Engineer: The target is a DUF1492 domain-containing protein from Lachnoanaerobaculum.

Target sequence: MTAKEYLRQLKTLDCLIKAKELEKERLISLAEKVSVSLSEKVQGGSGGGAENAIVDSVDLEKEITADIKKLVELLEEARGFINKLDNERYKAVLSMRYISDMTFETIADTMHYSLGTIHNLHARGLKEFDKVFSEKK

Starting minibinder sequence: GYDLEALAAAALRRARELRRTGAQEPEIEETRRGLSYFFDGVEFEFDGRTIQADALSIIASEDQVTVYIYDASQPERIDPIKIVAPPEYADLLR

Folding the sequences together gives this model.
């Protein structure tokens, strides 16, 4: 696994977690709609559809929790690699980009550099990160 | 003219090639200056030479296209080769 692939997996896992959170919200919303419909028909108790959606949402919540724990572990590991860099500006850019999940423009605003300078620091920081990451192997 | 606009054109044509062939998908972000395209690890031909860039950045707006080239042969430089080109140069990305 290359250093670039390693850092990009953080964004991929974060996106997957967000996708699962949205799926869970949809399942809860669908269960609520079924429960309202059953209430309007004056039937006691929830239908199997609403109960199944709630069970599915609990199962999905367990997946989300496991994925979050994995993401936290990867972030801690990545932070450790970043902290081994000698250049403080590379540390800042990589941390903001990959640990704090900031856009390049937001990083530029925070550090008071141009967007182009942030892209340069990022590119050069990745090159130094690759040396640190490769030495662990 | 300046070799710089020719260099920007070469970089933009390479960026289009990478996108169209799927060899590299850029990181694309909206900014207040326009749409930003970020490529890393780009190699392209210019003036009979192969340019090795650690990164290639393009900001395309209605007013201009800005190309940043981070030459791998000069690792101690922080500032990129920055080229500002007329906005129609964005067509080279299409």
């Amino acid at each position: 696994m290359t250093a670039k692939e390693y850092l990009r997996q953080l964004k991929t896992l974060d996106c997957l977690i967000k996708a699962k959170e949205l799926e869970k919200e949809r399942l809860i919303s669908l269960a609520e709609k079924v429960s309202v419909s059953l209430s309007e028909k004056v039937q006691g108790g929830s239908g199997g559809g609403a109960e199944n959606a709630i069970v599915d949402s609990v199962d999905l919540e367990k997946e989300i929790t496991a994925d979050i724990k994995k993401l936290v572990e990867l972030l801690e590991e990545a932070r450790g690699f970043i902290n081994k860099l000698d250049n403080e500006r590379y540390k800042a850019v990589l941390s903001m980009r990959y640990i704090s999940d900031m856009t390049f423009e937001t990083i530029a605003d925070t550090m008071h550099y141009s967007l182009g300078t942030i892209h340069n620091l990022h590119a050069r920081g990745l090159k130094e990160f690759d040396k640190v990451f490769s030495e662990k192997k | 003219g300046y070799d710089l606009e020719a260099l920007a054109a070469a970089a933009l044509r390479r960026a289009r090639e990478l996108r169209r062939t799927g060899a590299q998908e850029p990181e694309i972000e909206e900014t207040r200056r326009g749409l930003s395209y970020f490529f890393d690890g780009v190699e392209f031909e210019f003036d009979g030479r192969t340019i090795q860039a650690d990164a290639l950045s393009i900001i395309a707006s209605e007013d201009q296209v800005t190309v940043y080239i981070y030459d791998a042969s000069q690792p101690e430089r922080i500032d990129p080769i920055k080229i500002v080109a007329p906005p129609e140069y964005a067509d080279l990305l299409r």

Analyst: Every structure and every effect on binding here is a model's prediction, with nothing measured.

Engineer: The first mutant is R32E. The binder's loop residue Arg32 forms salt bridges with the target's Glu105 and Asp109, and also rests against Glu105 and hydrogen-bonds to it through the backbone. Is binding lost?

Analyst: Yes, predicted binding declines sharply, so the starting design remains the current lead. The mutant has no reliable placement on the target. A glutamate facing these acidic residues is probably repelled.

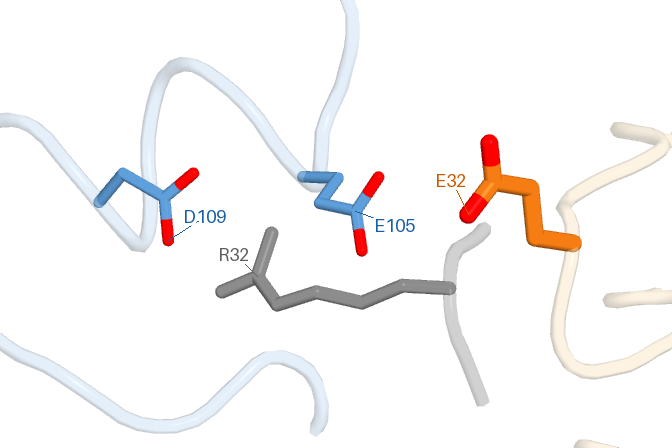
R32E overlaid on the earlier design's pose, with the old side chain in gray, the new one in orange, and the target's Glu105 and Asp109 in blue. In every panel, a dashed line is a polar contact in that particular model; the description keeps to bonds found in a majority of the models.

Engineer: Categorise E29N/D54W/R77E: affinity-enhancing, affinity-reducing, or affinity-neutral. Binder Glu29 pairs with target Arg97, lies against Thr103 and Phe104, and hydrogen-bonds to the Phe104 backbone. Binder Asp54 pairs with target Arg124 and Lys127, while the backbone of binder Arg77 bonds to Arg124.

Analyst: Strongly affinity-reducing in the prediction, so it is discarded. No dependable complex emerges. Losing the charge and reach of Glu29 may matter, but the three mutations can't be separated.

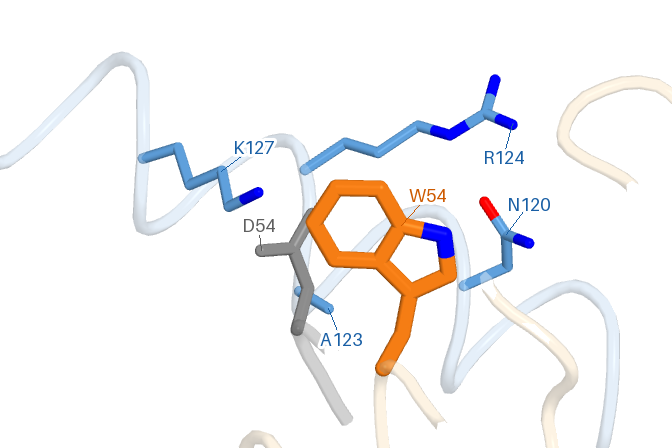
D54W beside the target's Asn120, Ala123, Arg124 and Lys127.

Engineer: D54V alone replaces the binder aspartate that bridges to target Arg124 and Lys127. Would you keep it or drop it?

Analyst: Either way; predicted binding hardly shifts, and the current lead stays. Val54 leans on Arg124 without the salt bridges. Binder Tyr68 loses contact with target Gly116, and binder Arg77 loses its bond to Arg124. The bridges seem dispensable, perhaps because nonpolar contact compensates.

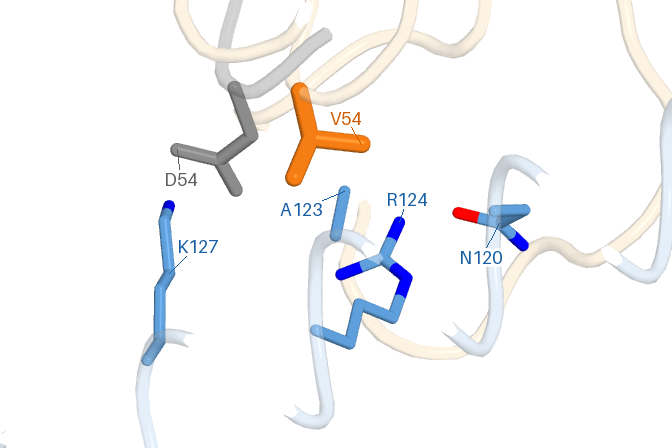
D54V with the target's Asn120, Ala123, Arg124 and Lys127.

Engineer: Ile59, on a binder strand, sits against target Leu115. Is binding lost with I59W?

Analyst: Yes, modelled binding declines, so Ile59 stays. The bound arrangement becomes uncertain. Tryptophan is also hydrophobic, but its broad ring may not fit beside Leu115.

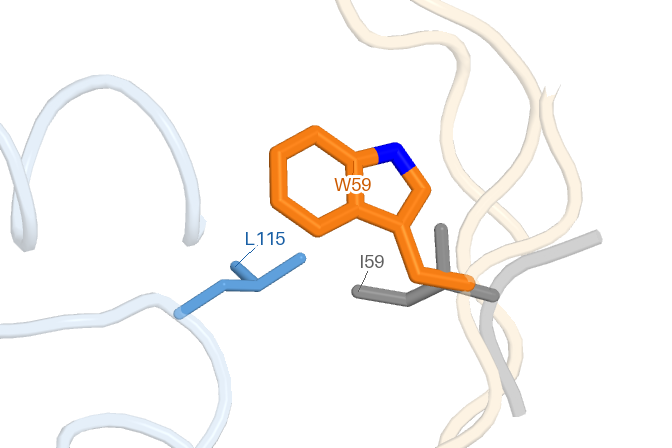
I59W next to the target's Leu115.

Engineer: Binder Ala55 only grazes target Ala123. How would you categorise A55G?

Analyst: Affinity-neutral, as computed, and it isn't adopted. Gly55 makes the same faint contact, suggesting that the alanine's methyl group contributes little here.

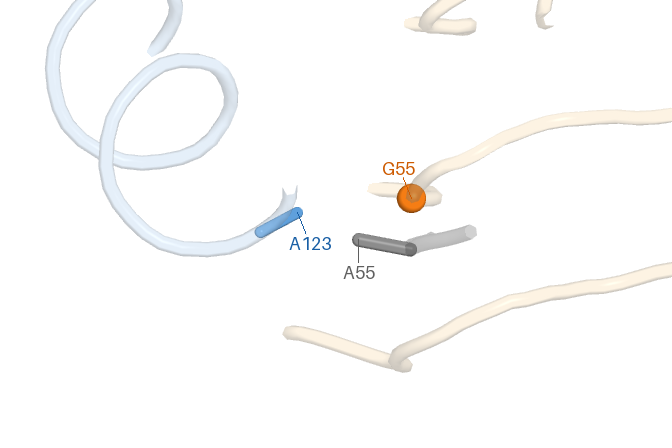
A55G near the target's Ala123.

Engineer: E76D shortens a binder loop residue that just brushes target Arg124. Keep it or drop it?

Analyst: Either way; expected binding is about the same, and the current lead retains Glu76. Asp76 has no persistent contact with the target, so the original touch probably matters little.

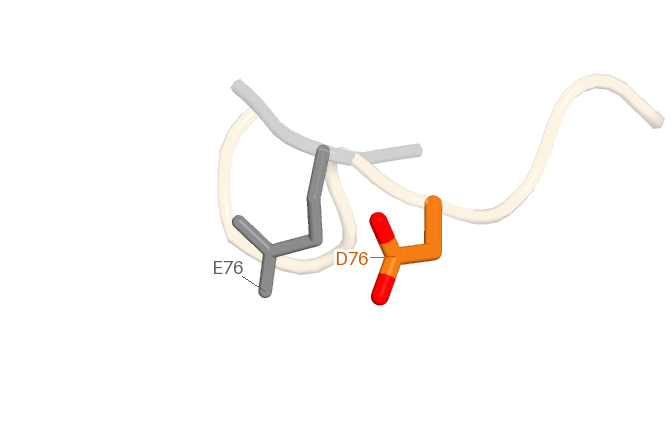
E76D, with no target residue near enough to be drawn.

Engineer: Thr31, on the binder's first strand, nestles against target Glu105. Is binding lost with T31N?

Analyst: Yes, predicted binding declines, and Thr31 stays. There is no trustworthy complex to inspect. Threonine's compact, branched side chain favors strands, and asparagine may suit both the strand and the available space less well.

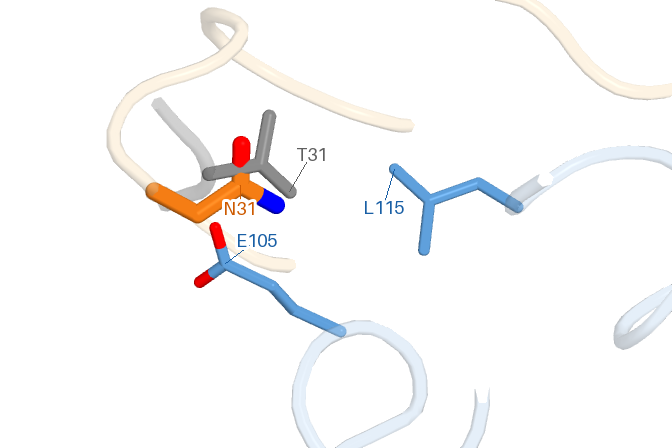
T31N with the target's Glu105 and Leu115.

Engineer: Categorise Q24V/T31I. Binder Gln24 is in a loop with no lasting target contact, and Thr31 again starts against target Glu105.

Analyst: Predicted to be affinity-reducing by a wide margin, so neither mutation carries forward. The binder finds no convincing position. Isoleucine preserves the branching but adds bulk and removes the hydroxyl, which could hurt, though Q24V may contribute too.

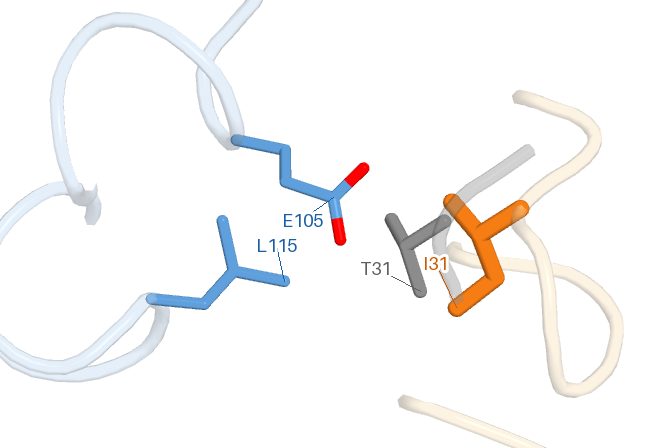
T31I overlaid on the earlier design's pose, with the target's Glu105 and Leu115.

Engineer: A55S/A60E changes two residues on one binder strand. Ala55 lightly touches target Ala123, and Ala60 has no regular partner on the target. Would you keep this mutant?

Analyst: Keep it; predicted binding improves, and it becomes the current lead. Ser55 hydrogen-bonds to target Asn120, Glu60 makes no stable target contact, and binder Gln74 loses its backbone bond to target Arg124. The new bond may help, but an indirect effect of Glu60 is also possible.

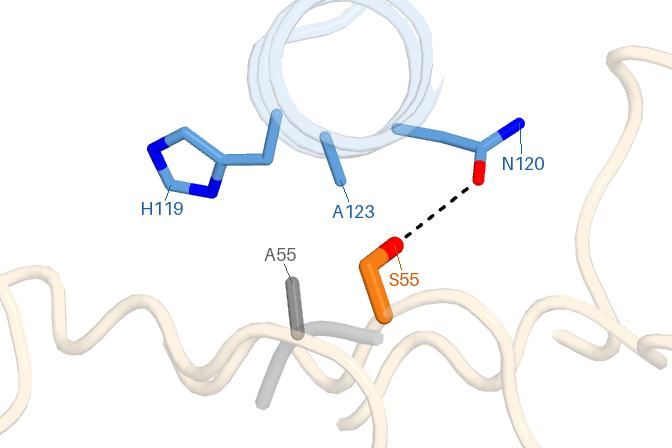
A55S among the target's His119, Asn120 and Ala123.

Engineer: Is binding lost with E29Q/Y70W? Binder Glu29 still engages target Arg97, Thr103 and Phe104. In the current lead, binder Tyr70 hydrogen-bonds to target Thr117 and lies against Asn120.

Analyst: Yes, computed binding falls steeply, and the mutant is set aside. Its placement is unresolved. Glutamine cannot form the salt bridge to Arg97, and tryptophan may crowd the target helix; either or both could be responsible.

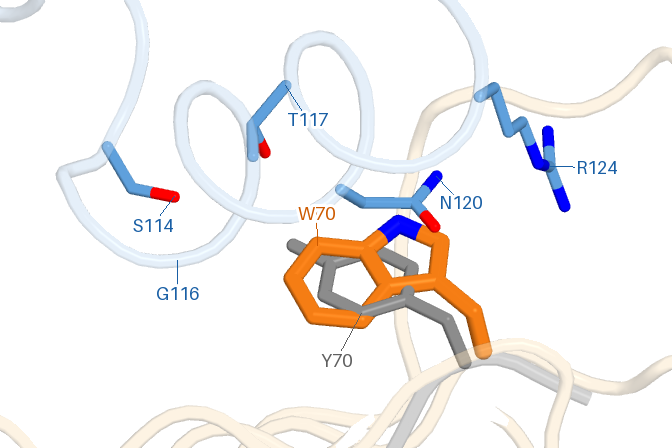
Y70W with the target's Ser114, Gly116, Thr117, Asn120 and Arg124.

Engineer: Categorise E27P/D54T. Binder Glu27 pairs with target Arg97 and touches Phe104, while binder Asp54 bridges to target Arg124 and Lys127.

Analyst: Heavily affinity-reducing in the model, so the current lead stands. No credible bound structure results. Since position 54 tolerates valine, I suspect the proline, which removes a charge and tends to disrupt strands, but this mutant doesn't isolate it.

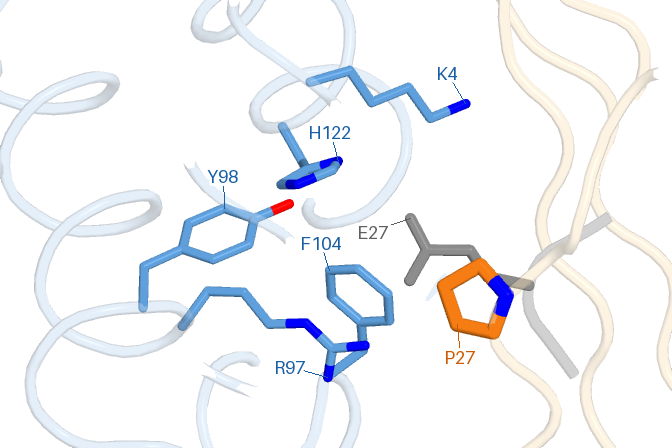
E27P with the target's Lys4, Arg97, Tyr98, Phe104 and His122.

Engineer: E27Q/Y70H alters binder Glu27, which meets target Arg97 and Phe104, and binder Tyr70, which meets target Thr117 and Asn120. Keep it or drop it?

Analyst: Drop it; predicted binding suffers. Gln27 still touches Phe104, but holds Arg97 by a hydrogen bond instead of a salt bridge. His70 touches and hydrogen-bonds to Asn120. Binder Gln74, Ile78 and Asp79 gain contacts with target Arg124, Leu121 and Thr117 respectively, while binder Glu29 stops packing against Phe104 and Ser55 loses its bond to Asn120. Weaker attraction to Arg97 is a plausible cause, although His70 could share the blame.

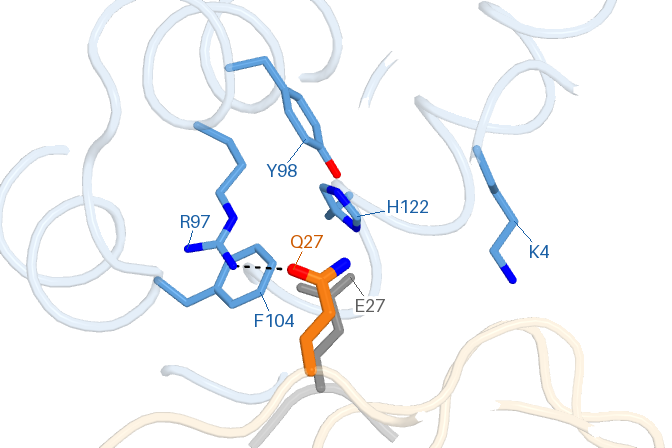
E27Q with the target's Lys4, Arg97, Tyr98, Phe104 and His122.

Engineer: Is binding lost with F38Y/D40E/S55A? Binder Phe38 sits among target Phe104, His119, His122 and Ala123. Binder Asp40 pairs with target Lys4, and binder Ser55 bonds to target Asn120.

Analyst: No, it's predicted to be gained, and this mutant becomes the current lead. Tyr38 keeps the ring contacts and adds hydrogen bonds to His122 and the backbones of His119 and Ala123. Glu40 retains the salt bridge and also lies along Lys4, while Ala55 touches Asn120 without bonding. Binder Asp54 gains packing against target Arg124, but binder Ser57 and Tyr68 lose theirs against target His119 and Gly116. A hydroxyl finding polar partners beside an already seated ring could explain the gain, though no single mutation can be credited.

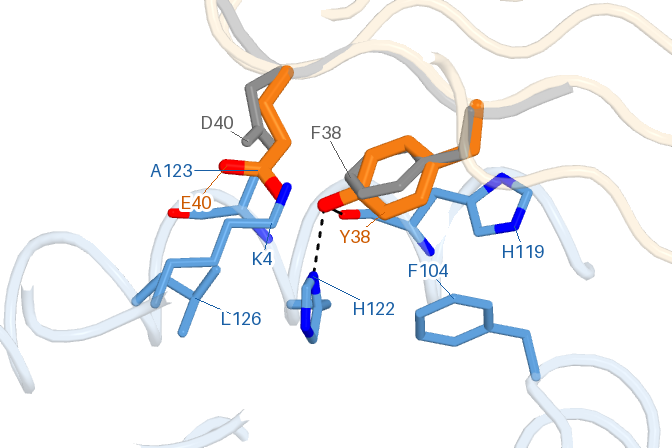
F38Y/D40E with the target's Lys4, Phe104, His119, His122, Ala123 and Leu126.

Engineer: Categorise R32K. Binder Arg32 still bridges to target Glu105 and Asp109, with packing and a backbone bond to Glu105.

Analyst: Affinity-neutral by prediction, so Arg32 stays. Lys32 retains only the backbone bond. Taken with R32E, this suggests that a compatible charge near the acidic patch matters more than the particular salt bridges.

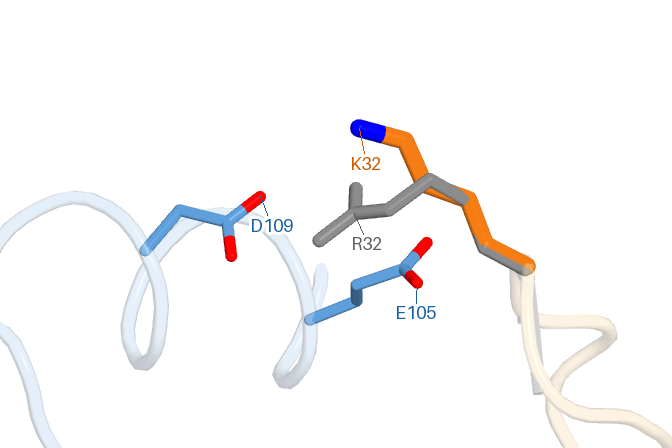
R32K beside the target's Glu105 and Asp109.

Engineer: T31Y replaces the binder threonine resting on target Glu105. Would you keep it or drop it?

Analyst: Drop it; modelled binding suffers badly. The mutant cannot be placed with confidence. Asparagine, isoleucine and tyrosine are all larger than threonine, so limited room would fit every result at this position.

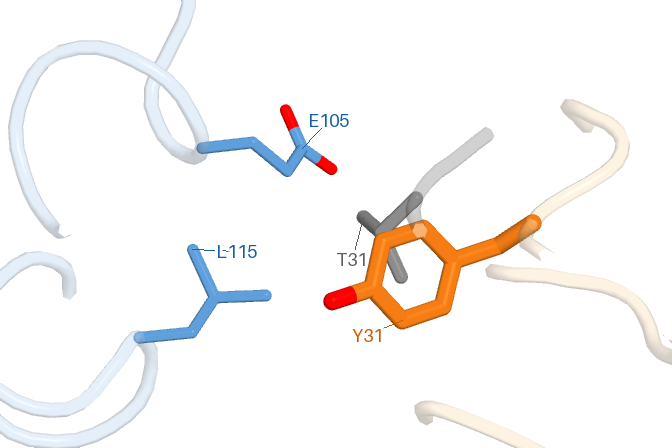
T31Y with the target's Glu105 and Leu115.

Engineer: Binder Tyr70 now lies against target Gly116, Thr117 and Asn120, hydrogen-bonding to the backbones of Gly116 and Thr117. Is binding lost with Y70S?

Analyst: No, predicted binding improves, making this the current lead. Ser70 touches only Asn120. However, binder Ser57 settles back against target His119, and binder Tyr68 meets target Ser114 and Gly116. Binder Glu40 and Ala55 lose their packing against target Lys4 and Asn120. The smaller side chain may let the neighboring strands sit better against the helix, though the contacts alone don't settle it.

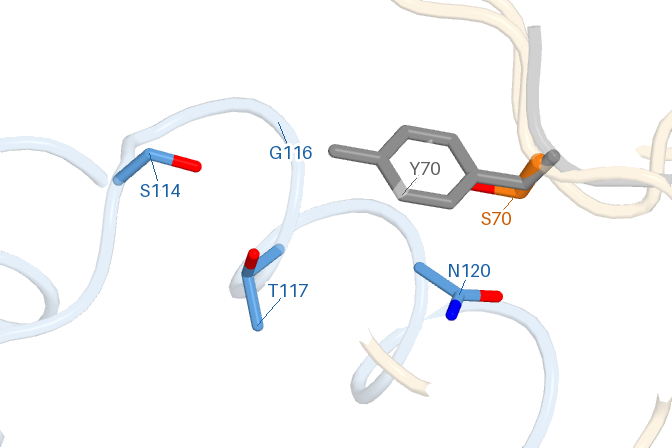
Y70S with the target's Ser114, Gly116, Thr117 and Asn120.

Engineer: Which design is best overall?

Analyst: The current lead, carrying F38Y/D40E/A60E/Y70S, with position 55 back at alanine. It is predicted to bind far better than the start, and its interface is modelled with confidence.

Final sequence: GYDLEALAAAALRRARELRRTGAQEPEIEETRRGLSYYFEGVEFEFDGRTIQADALSIIESEDQVTVYISDASQPERIDPIKIVAPPEYADLLR

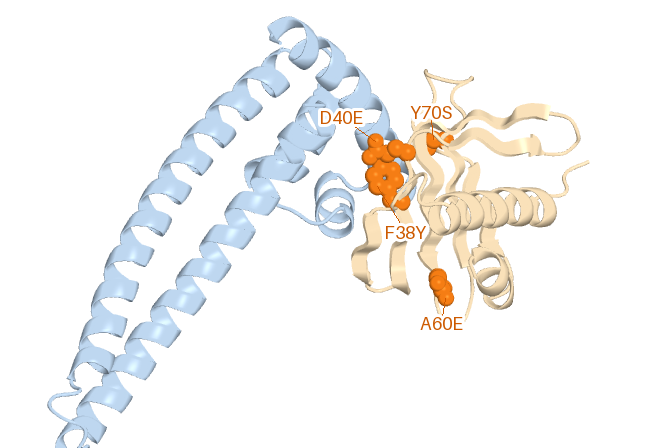
The whole final complex, with the target in pale blue, the binder in pale orange, and side chains that differ from the start as orange spheres.

Engineer: What does this target want from a binder?

Analyst: The predictions favor glutamates at binder positions 27 and 29 facing target Arg97, although their replacements appear only in combined mutants. They favor a compact threonine at 31, and arginine or lysine at 32 beside target Glu105 and Asp109. The best design has tyrosine at 38, packing and hydrogen-bonding around target His119 and His122, and an acidic residue at 40 for target Lys4.

Along the target helix from Leu115 to Lys127, they favor binder Ile59 against Leu115 and a small serine at 70 against Asn120. Binder Ser57, Tyr68 and Ile78 add support, and backbone groups of binder Asp71, Gln74, Pro75 and Arg77 hold target Arg124. Binder positions 54, 55 and 76 appear more forgiving.

They argue against negative charge at 32, larger side chains at 31 and tryptophan at 59, and more tentatively against uncharged residues at 27 or 29 and bulky rings at 70.